Client: The target is an OmpR/PhoB-type domain-containing protein from Bacillota. Its sequence, possibly a single domain, is: MDSNARTASIDGCELKLKNKEFELLLFLLRHPNQVFSREDLYEMIWGLESMGDNITVAVHINRLREKIEKDPSEPEYIQTVWGVGYRLRIV

The starting nanobody, numbered sequentially like the target, is: QVQLQESGGGLVQAGGSLRLSCAVSGSTSNIYATGWYRQAPGKQREFVASILSDGTTDYRDSVKGRFTISRDNAKNTVYLQMNSLKPEDTAVYYCNATDLRLGFYFHLTRYWGQGTQVTVSS

The predicted pose of the binder on its target:
Amino acid sequence: MDSNARTASIDGCELKLKNKEFELLLFLLRHPNQVFSREDLYEMIWGLESMGDNITVAVHINRLREKIEKDPSEPEYIQTVWGVGYRLRIV
Amino acid sequence: QVQLQESGGGLVQAGGSLRLSCAVSGSTSNIYATGWYRQAPGKQREFVASILSDGTTDYRDSVKGRFTISRDNAKNTVYLQMNSLKPEDTAVYYCNATDLRLGFYFHLTRYWGQGTQVTVSS
């Protein structure tokens, strides 16, 4: 529904996020510097009853990086912790 | 808006000490993190140290044990005590603050000071 469009800003740049992109980013911002596995993020954002899989998390992480990182290939905010998962780093 | 004013840079011999100060003013109630980055000529800006609103600190590995970040809440000032300085610590040091607002909308904004030069001679 159009009332579900979410807005946010990072460093003065307004972001246009789809619902699950917004939910994922907000979750990470509520837990800054904390690492979550792909499975944990999937369960928290899409729930245990959803038909998707862990590839869904990776796709949404990539979409978020494209929107918030200066260089998505060398992210400042949404980092991969190899072998563990993802975190939003604020120092 | 948030304003940051660094001070305390200068010239010092290797092995010496300096204390940098960062006075934080303006709309400061949502500052989640305050810290220091540095940039040497020809290099990328790099993280040095941070202190979070809950008091948690973090340091670049190369400065652990030599640098200490602290905060005086009464003065809204963050300090970087730099001991056992080495020539490779020579850089412009920038104070940084991250404003994080979570509500119906969310905003993350990073503010930067103008920088203060630290020069460590051998």
């Amino acid at each position: 529904m159009d009332s579900n469009a979410r807005t946010a800003s990072i460093d003065g740049c307004e972001l246009k996020l789809k619902n699950k992109e917004f939910e994922l980013l907000l979750f990470l911002l509520r837990h800054p510097n904390q690492v979550f596995s792909r499975e944990d993020l999937y369960e928290m954002i899409w729930g245990l009853e959803s038909m998707g899989d862990n590839i869904t998390v990776a796709v949404h992480i990539n979409r978020l990086r494209e929107k918030i990182e200066k260089d998505p290939s060398e992210p400042e905010y949404i980092q991969t912790v190899w072998g563990v998962g993802y975190r939003l780093r604020i120092v | 808006q948030v304003q940051l004013q660094e001070s305390g840079g200068g010239l010092v011999q290797a092995g010496g000490s300096l204390r940098l100060s960062c006075a934080v003013s303006g709309s400061t109630s949502n500052i989640y993190a305050t810290g220091w980055y540095r940039q040497a000529p020809g290099k990328q800006r790099e993280f040095v140290a941070s202190i979070l609103s809950d008091g948690t600190t973090d340091y670049r590995d190369s400065v652990k044990g030599r640098f200490t970040i602290s905060r005086d809440n009464a003065k809204n000032t963050v300090y970087l005590q730099m001991n056992s300085l080495k020539p490779e610590d020579t850089a412009v040091y920038y104070c940084n603050a991250t404003d994080l607002r979570l509500g119906f909308y969310f905003h993350l904004t990073r503010y930067w000071g103008q920088g203060t030069q630290v020069t460590v001679s051998s």

Consultant: Nothing here comes from an assay; all structures and effects on binding are model predictions.

Client: The first variant has Ser50Tyr in CDR2 and Tyr105Glu in CDR3. Ser50 touches target Val91, and Tyr105 rests on target Thr7. Do these mutations hurt binding?

Consultant: Yes, predicted binding falls sharply. Tyr50 still meets Val91, but Glu105 only grazes the target. Binder Phe47, Asp58 and Thr98 lose their hold on target Val91, Arg89 and Ile90, so the larger ring may crowd that end of the target.

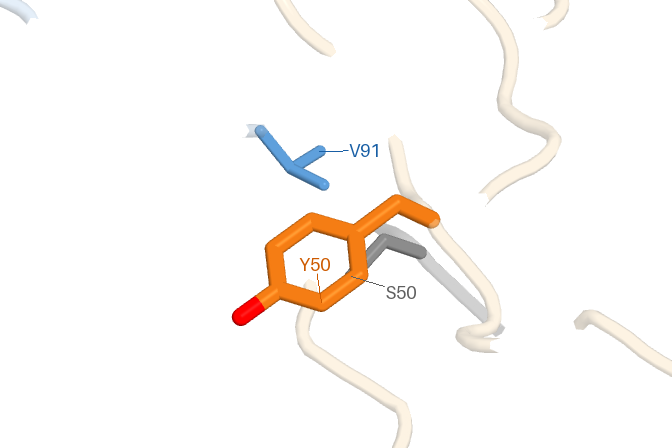
Ser50Tyr beside target Val91, with the old side chain gray, the new one orange and target residues blue. Only one of the repeated predictions is pictured each time, with dashes for its possible hydrogen bonds; the text follows the consensus of the predictions, so the two can differ.

Client: Are Tyr32Thr, Asp58Ser and Leu100Glu likely to reinforce the interaction? Tyr32, in CDR1, lies against target Pro32 and Ile90; Asp58, in CDR2, forms a salt bridge with target Arg89; Leu100, in CDR3, brushes target Leu29 and Ile90.

Consultant: No, they likely undermine it badly, and no reliable pose emerges. Removing a charge pair and putting an acid near hydrophobic residues could both be costly.

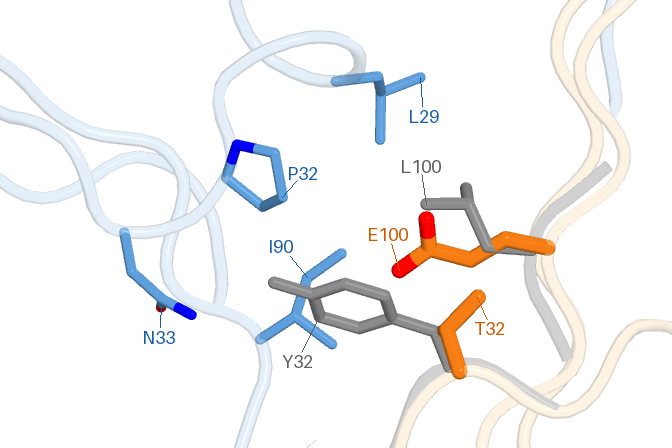
Tyr32Thr and Leu100Glu overlaid on the incumbent's pose, near target Leu29, Pro32 and Ile90.

Client: If Tyr32Phe and Ser50Asn were made, at those contacts with target Pro32, Ile90 and Val91, would binding suffer?

Consultant: Yes, predicted binding would suffer greatly, with no dependable placement of the nanobody. The contacts don't explain such a loss from modest changes.

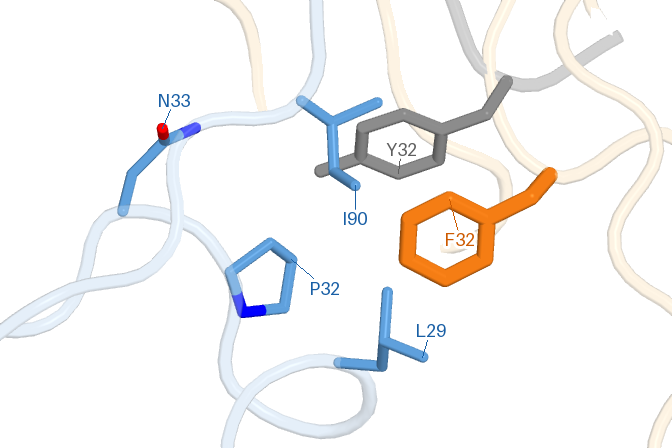
Tyr32Phe near target Leu29, Pro32, Asn33 and Ile90.

Client: Tyr32Val, Tyr105Trp and Leu108Gly: good idea or bad? Leu108, in CDR3, makes backbone hydrogen bonds with target Ser9 and Asp11 and nestles against target Ile10, Tyr77 and Ile90.

Consultant: Bad idea; predicted binding collapses and the pose is uncertain. Glycine removes a hydrophobic side chain and may loosen the backbone pairing, though the other mutations could contribute.

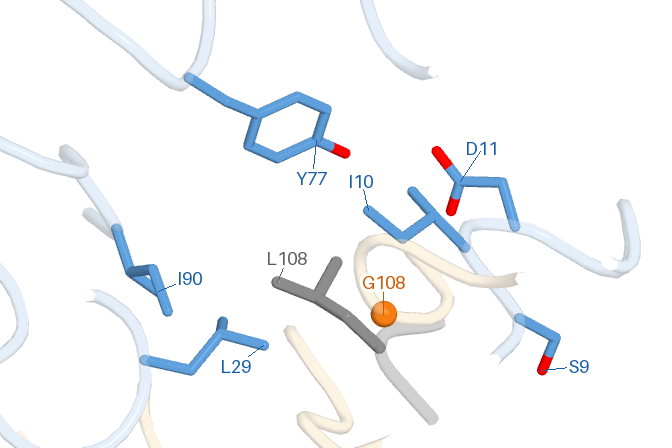
Leu108Gly overlaid on the incumbent's pose, near target Ser9, Ile10, Asp11, Tyr77 and Ile90.

Client: Do Ala33Tyr and Tyr105Thr hurt binding? Ala33, in CDR1, touches target Val91, and Tyr105 touches target Thr7.

Consultant: Yes, severely in the prediction, which settles on no trustworthy arrangement. Tyrosine may not fit where alanine meets the target's last residue.

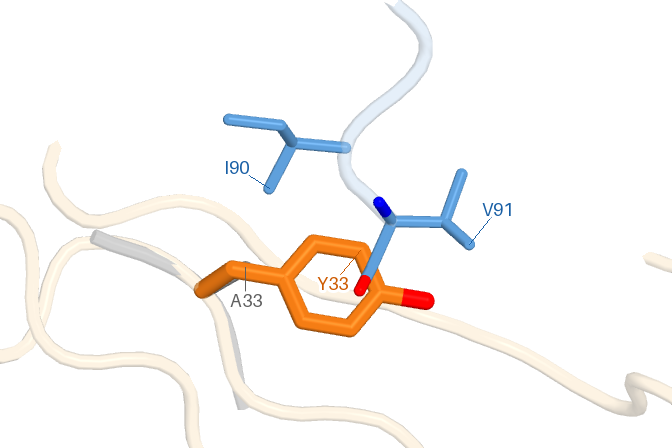
Ala33Tyr overlaid on the incumbent's pose, beside target Ile90 and Val91.

Client: Are Thr98Val, Phe106Ile and Thr109Arg, all in CDR3, likely to reinforce the interaction? Thr98 touches target Ile90, and Thr109 skims target Asp11. Phe106 sits among target Ala8, Phe22, Leu25, Leu26 and Leu29, its backbone bonded to target Ser9.

Consultant: Yes, likely reinforced, and this variant becomes the incumbent. Ile106 keeps those contacts and adds backbone pairing with target Thr7, while binder Phe104 gains a backbone hydrogen bond to target Arg6. Val98 stays against Ile90, and Arg109 remains peripheral. Isoleucine favors an extended backbone, which may help CDR3 pair with the target's strand, but no mutation is tested alone.

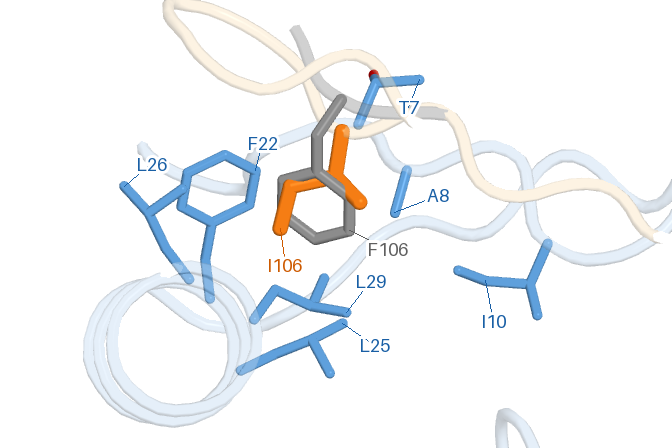
Phe106Ile among target Thr7, Ala8, Phe22, Leu25, Leu26 and Leu29.

Client: If Tyr105Lys and Ile106Glu were made, at target Thr7 and that hydrophobic pocket, would binding suffer?

Consultant: Yes, predicted binding would suffer heavily. Glu106 keeps the backbone pairing and forms a salt bridge with target Arg6, but loses target Leu25 and Leu29. Lys105 hardly reaches Thr7. The bridge probably cannot repay placing a charge in a greasy pocket.

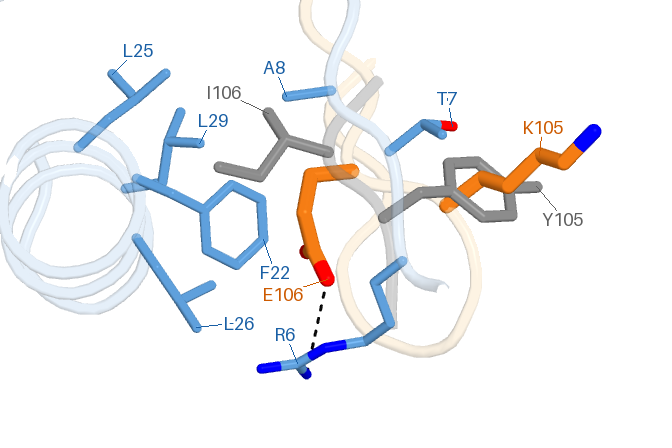
Ile106Glu and Tyr105Lys near target Arg6, Thr7, Phe22, Leu25 and Leu29.

Client: Phe104Ser, Ile106Lys and Arg110Ser in CDR3: good idea or bad? Phe104 bonds through its backbone to target Arg6, and Ile106 fills the pocket. Arg110 bonds to target Asp11, forms a salt bridge with target Glu76 and leans on target Tyr77.

Consultant: Bad idea; predicted binding drops steeply, leaving no credible pose. The pocket probably tolerates neither charge, and serine cannot replace arginine's salt bridge.

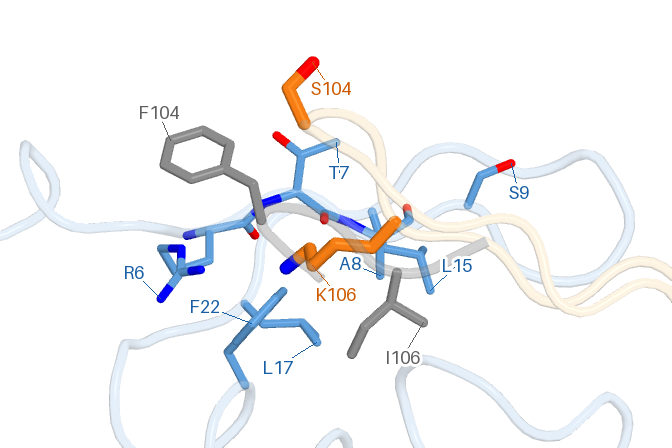
Ile106Lys and Phe104Ser overlaid on the incumbent's pose, near target Arg6, Ala8, Ser9 and Phe22.

Client: Do Leu100Val and Arg110Lys hurt binding? Leu100 brushes target Leu29 and Ile90, while Arg110 engages target Asp11, Glu76 and Tyr77.

Consultant: No, predicted binding is essentially unchanged, and the incumbent stays. Lys110 keeps all those partners and hydrogen-bonds to the backbone of target Val91, while Val100 just grazes Ile90. A long, positive side chain seems sufficient at 110.

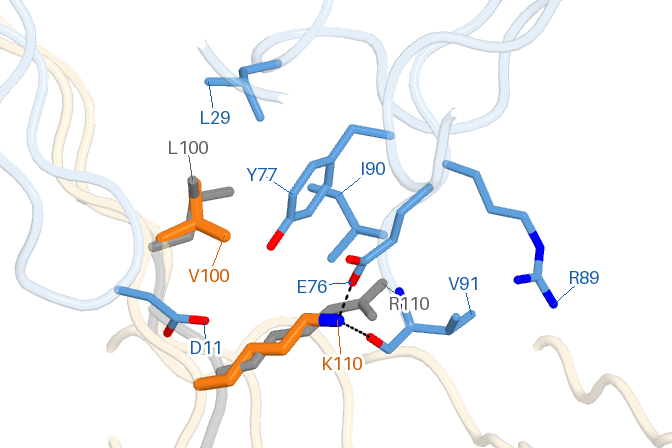
Arg110Lys and Leu100Val near target Asp11, Glu76, Tyr77, Ile90 and Val91.

Client: Are Ser50Phe, Asp58Glu and Leu102Phe likely to reinforce the interaction? Ser50 meets target Val91, Asp58 pairs with target Arg89, and Leu102, in CDR3, lies along target Leu26, Leu29 and Arg30.

Consultant: No, likely undermined. Each replacement keeps its partners, but binder Phe47 loses Val91 and binder Tyr32 loses target Pro32. Phe47 also lost that contact in the Ser50Tyr variant, suggesting that a ring at 50 gets in its way.

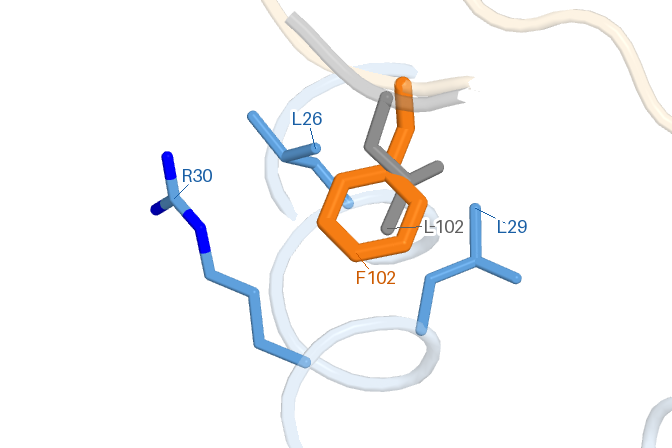
Leu102Phe beside target Leu26, Leu29 and Arg30.

Client: If Tyr32Trp and Ile106Tyr were made, against target Pro32 and Ile90 and in the pocket respectively, would binding suffer?

Consultant: Yes, by a wide predicted margin. Trp32 keeps its partners, but Tyr106 loses target Ala8, Leu25 and Leu29, plus the backbone bond to target Thr7. A large ring with a polar tip probably cannot settle into the pocket.

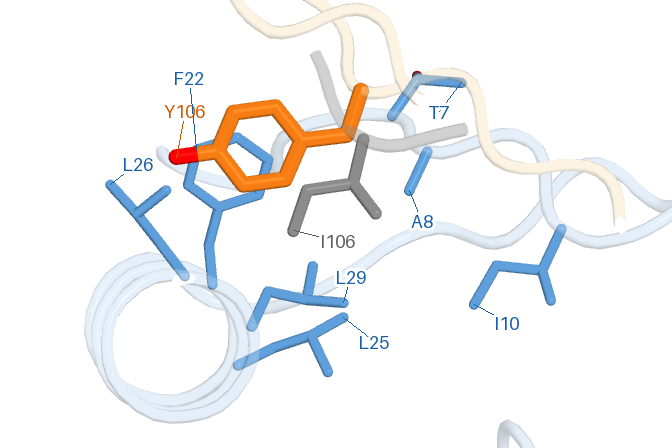
Ile106Tyr near target Ala8, Phe22, Leu25, Leu26 and Leu29.

Client: Phe104Trp and Ile106Phe: good idea or bad? The current residues make backbone bonds to target Arg6, Thr7 and Ser9, with Ile106 in the pocket.

Consultant: Bad idea; predicted binding drops. Phe106 fills the pocket but loses the Thr7 bond, and Trp104 makes no lasting contact. This fits the idea that isoleucine supports longer strand pairing, though tryptophan may share the blame.

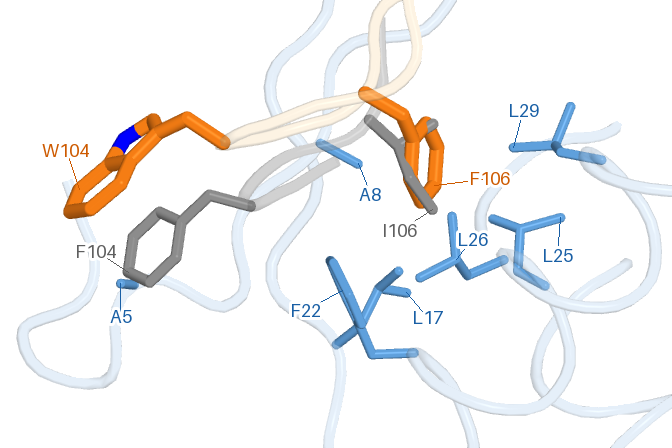
Ile106Phe and Phe104Trp near target Ala8, Phe22, Leu25, Leu26 and Leu29.

Client: Do Ser29Leu and Phe104Tyr hurt binding? Ser29, in CDR1, has no persistent target contact, and Phe104 has its backbone bond to target Arg6.

Consultant: No, they are predicted to help, and both enter the incumbent. Tyr104 keeps that bond, and binder Leu29 stays off the target. Elsewhere, binder Asn96 and Val98 gain contact with target Val91, and binder Leu100 with target Ile90. The benefit may be indirect, since the mutated residues' own contacts don't explain it.

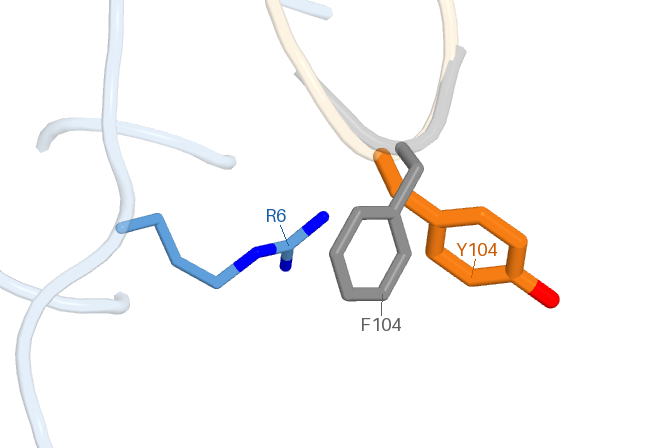
Phe104Tyr beside target Arg6.

Client: Are Asp58Glu and Arg110His likely to reinforce the interaction? Asp58 pairs with target Arg89, while Arg110 reaches target Asp11, Glu76, Tyr77 and the Val91 backbone.

Consultant: No, likely undermined. Glu58 bridges to both Arg89 and target Arg87, and His110 still bonds to Asp11 and Tyr77, but the Glu76 salt bridge disappears. Histidine is shorter and mostly neutral, which may explain why it fares worse than lysine here, although Glu58 could also cost something.

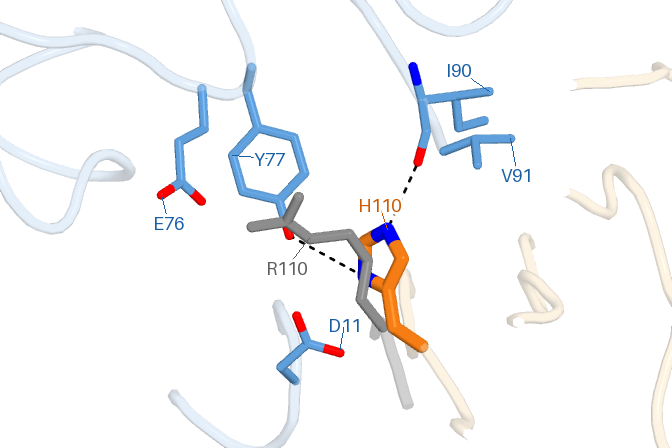
Arg110His near target Asp11, Glu76, Tyr77, Ile90 and Val91.

Client: If Ile106Asn and Leu108Lys were made, would binding suffer? Ile106 occupies the pocket, Leu108 touches target Ile10, Tyr77 and Ile90, and both pair with the target's backbone.

Consultant: Yes, predicted binding would suffer drastically, with no convincing pose. Polar side chains probably serve poorly at these hydrophobic contacts.

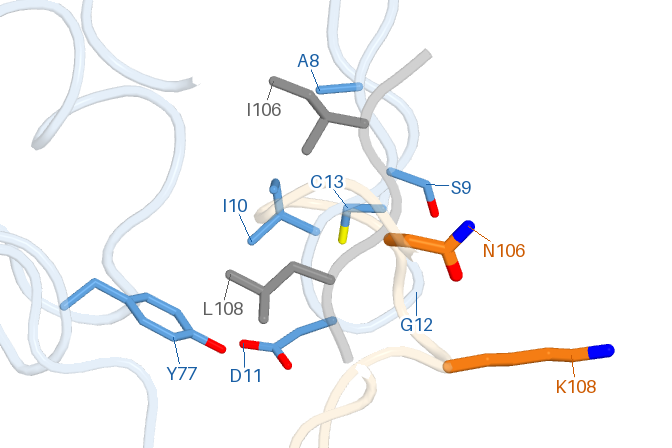
Ile106Asn and Leu108Lys overlaid on the incumbent's pose, near target Ala8, Ser9, Ile10, Asp11 and Tyr77.

Client: Tyr32Phe, Ser50Arg and Leu108Glu: good idea or bad? Tyr32 touches target Pro32 and Ile90, Ser50 touches target Val91, and Leu108 lies by target Ile10, Asp11 and Tyr77.

Consultant: Bad idea; predicted binding plunges and the placement is unresolved. Glu108 would put an acid near Asp11 and hydrophobic residues, while Arg50 may crowd Val91.

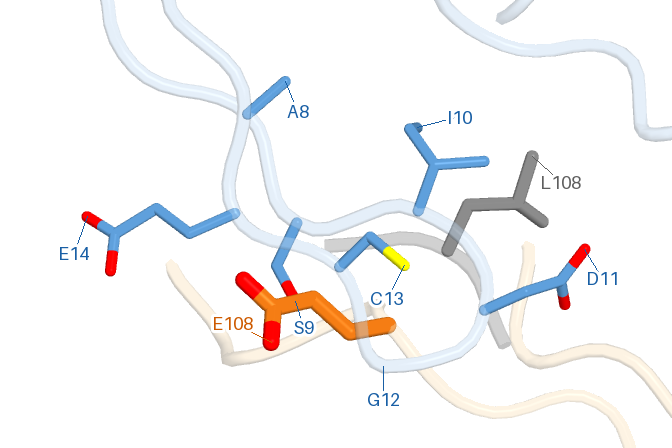
Leu108Glu overlaid on the incumbent's pose, near target Ser9, Ile10 and Asp11.

Client: Do Tyr32Lys and Thr56Gly hurt binding? Tyr32 rests against target Pro32 and Ile90, while Thr56, in CDR2, makes no regular contact.

Consultant: No, predicted binding improves, making this the incumbent. Neither new residue holds onto the target. Instead, binder Leu52 meets Pro32, Ala33 meets Ile90 and Tyr37 meets target Glu76, while some CDR3 contacts lapse, including Leu108 with target Ile10. The nanobody may be settling slightly differently. Tyr32 is evidently dispensable here, so the earlier losses involving it may owe more to the accompanying mutations.

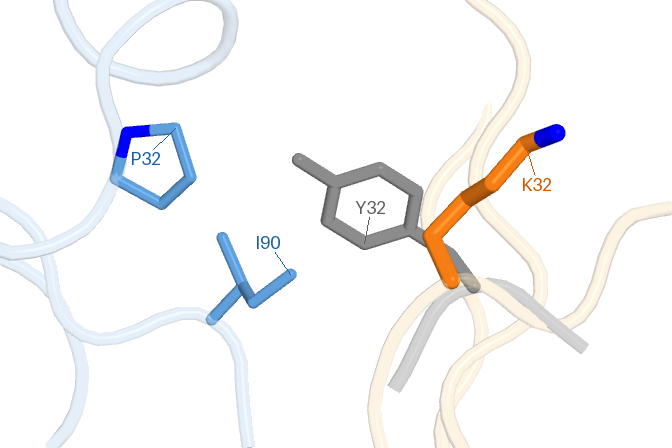
Tyr32Lys near target Pro32 and Ile90.

Client: Are Asn96Tyr and Leu100Ile, in CDR3, likely to reinforce the interaction? Asn96 touches target Val91, and Leu100 touches target Leu29.

Consultant: No, likely undermined. Tyr96 keeps Val91 and Ile100 shifts to target Ile90. In the binder's framework, Tyr37 loses target Glu76 and its hydrogen bond to the Val91 backbone, and Arg45 loses its salt bridge with Glu76. Added bulk near Val91 may again be displacing neighbors.

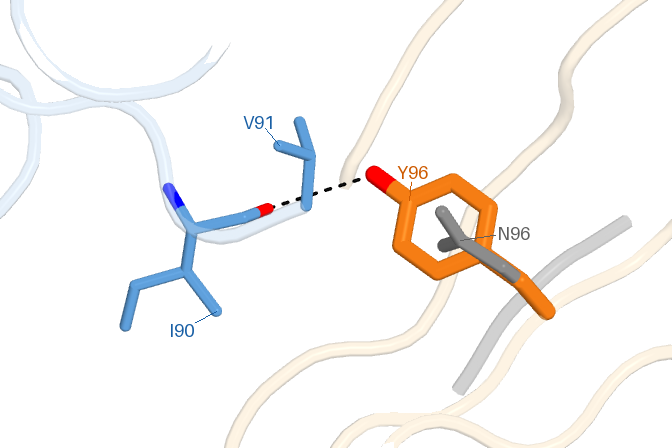
Asn96Tyr beside target Ile90 and Val91.

Client: If Asp58Gln and Asn96Asp were made, would binding suffer? Asp58 now forms salt bridges with target Arg87 and Arg89, and Asn96 touches target Val91.

Consultant: Yes, predicted binding would suffer greatly, and no reliable complex emerges. Glutamine gives up the charge that complements those arginines, and Asp96 brings one beside a hydrophobic residue. Either could be responsible.

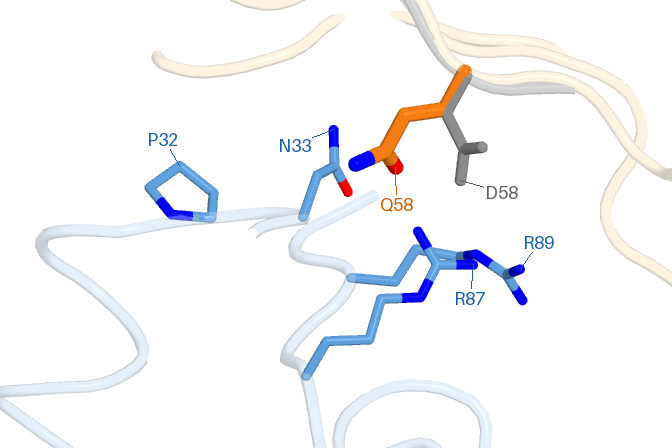
Asp58Gln overlaid on the incumbent's pose, near target Arg87 and Arg89.

Client: Which design comes out best overall?

Consultant: The incumbent carrying Ser29Leu, Tyr32Lys, Thr56Gly, Thr98Val, Phe104Tyr, Phe106Ile and Thr109Arg. It is predicted to bind far better than the start, with a confidently modelled interface. Its sequence is: QVQLQESGGGLVQAGGSLRLSCAVSGSTLNIKATGWYRQAPGKQREFVASILSDGGTDYRDSVKGRFTISRDNAKNTVYLQMNSLKPEDTAVYYCNAVDLRLGYYIHLRRYWGQGTQVTVSS

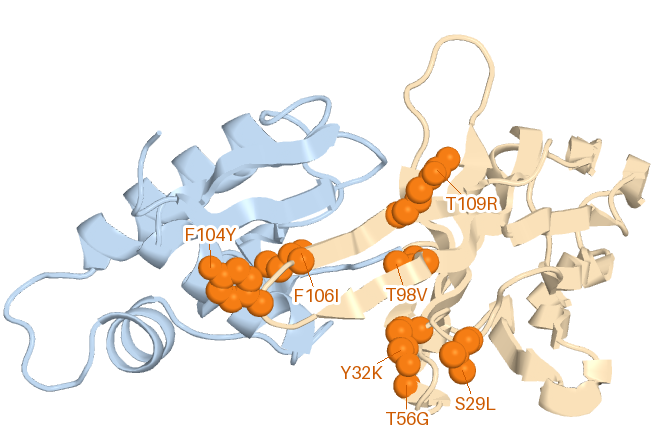
The final complex, with the target pale blue, the binder pale orange and side chains that differ from the start as orange spheres.

Client: What does this target want from a binder?

Consultant: The predictions favor a CDR3 whose backbone, at 104, 106 and 108, pairs with the target between Arg6 and Asp11. Position 106 wants a hydrophobic side chain, with isoleucine faring best, for the pocket of target Ala8, Phe22, Leu25, Leu26 and Leu29. Leucines at binder 102 and 108 flank it, and tyrosines at 104 and 105 rest on target Arg6 and Thr7.

They also favor complementary charges: arginine or lysine at 110 for target Glu76 and Asp11, binder Arg45 for Glu76, and aspartate at 58 for target Arg87 and Arg89. Around target Ile90 and Val91, they prefer compact residues at binder 33, 50, 96 and 98, leaving room for the framework's Tyr37 and Phe47.

The changes to avoid appear to be polar or charged side chains at 106 and 108, new rings crowding Val91, and loss of charge at 58 or 110. Because every variant combines mutations, each of these preferences is an inference.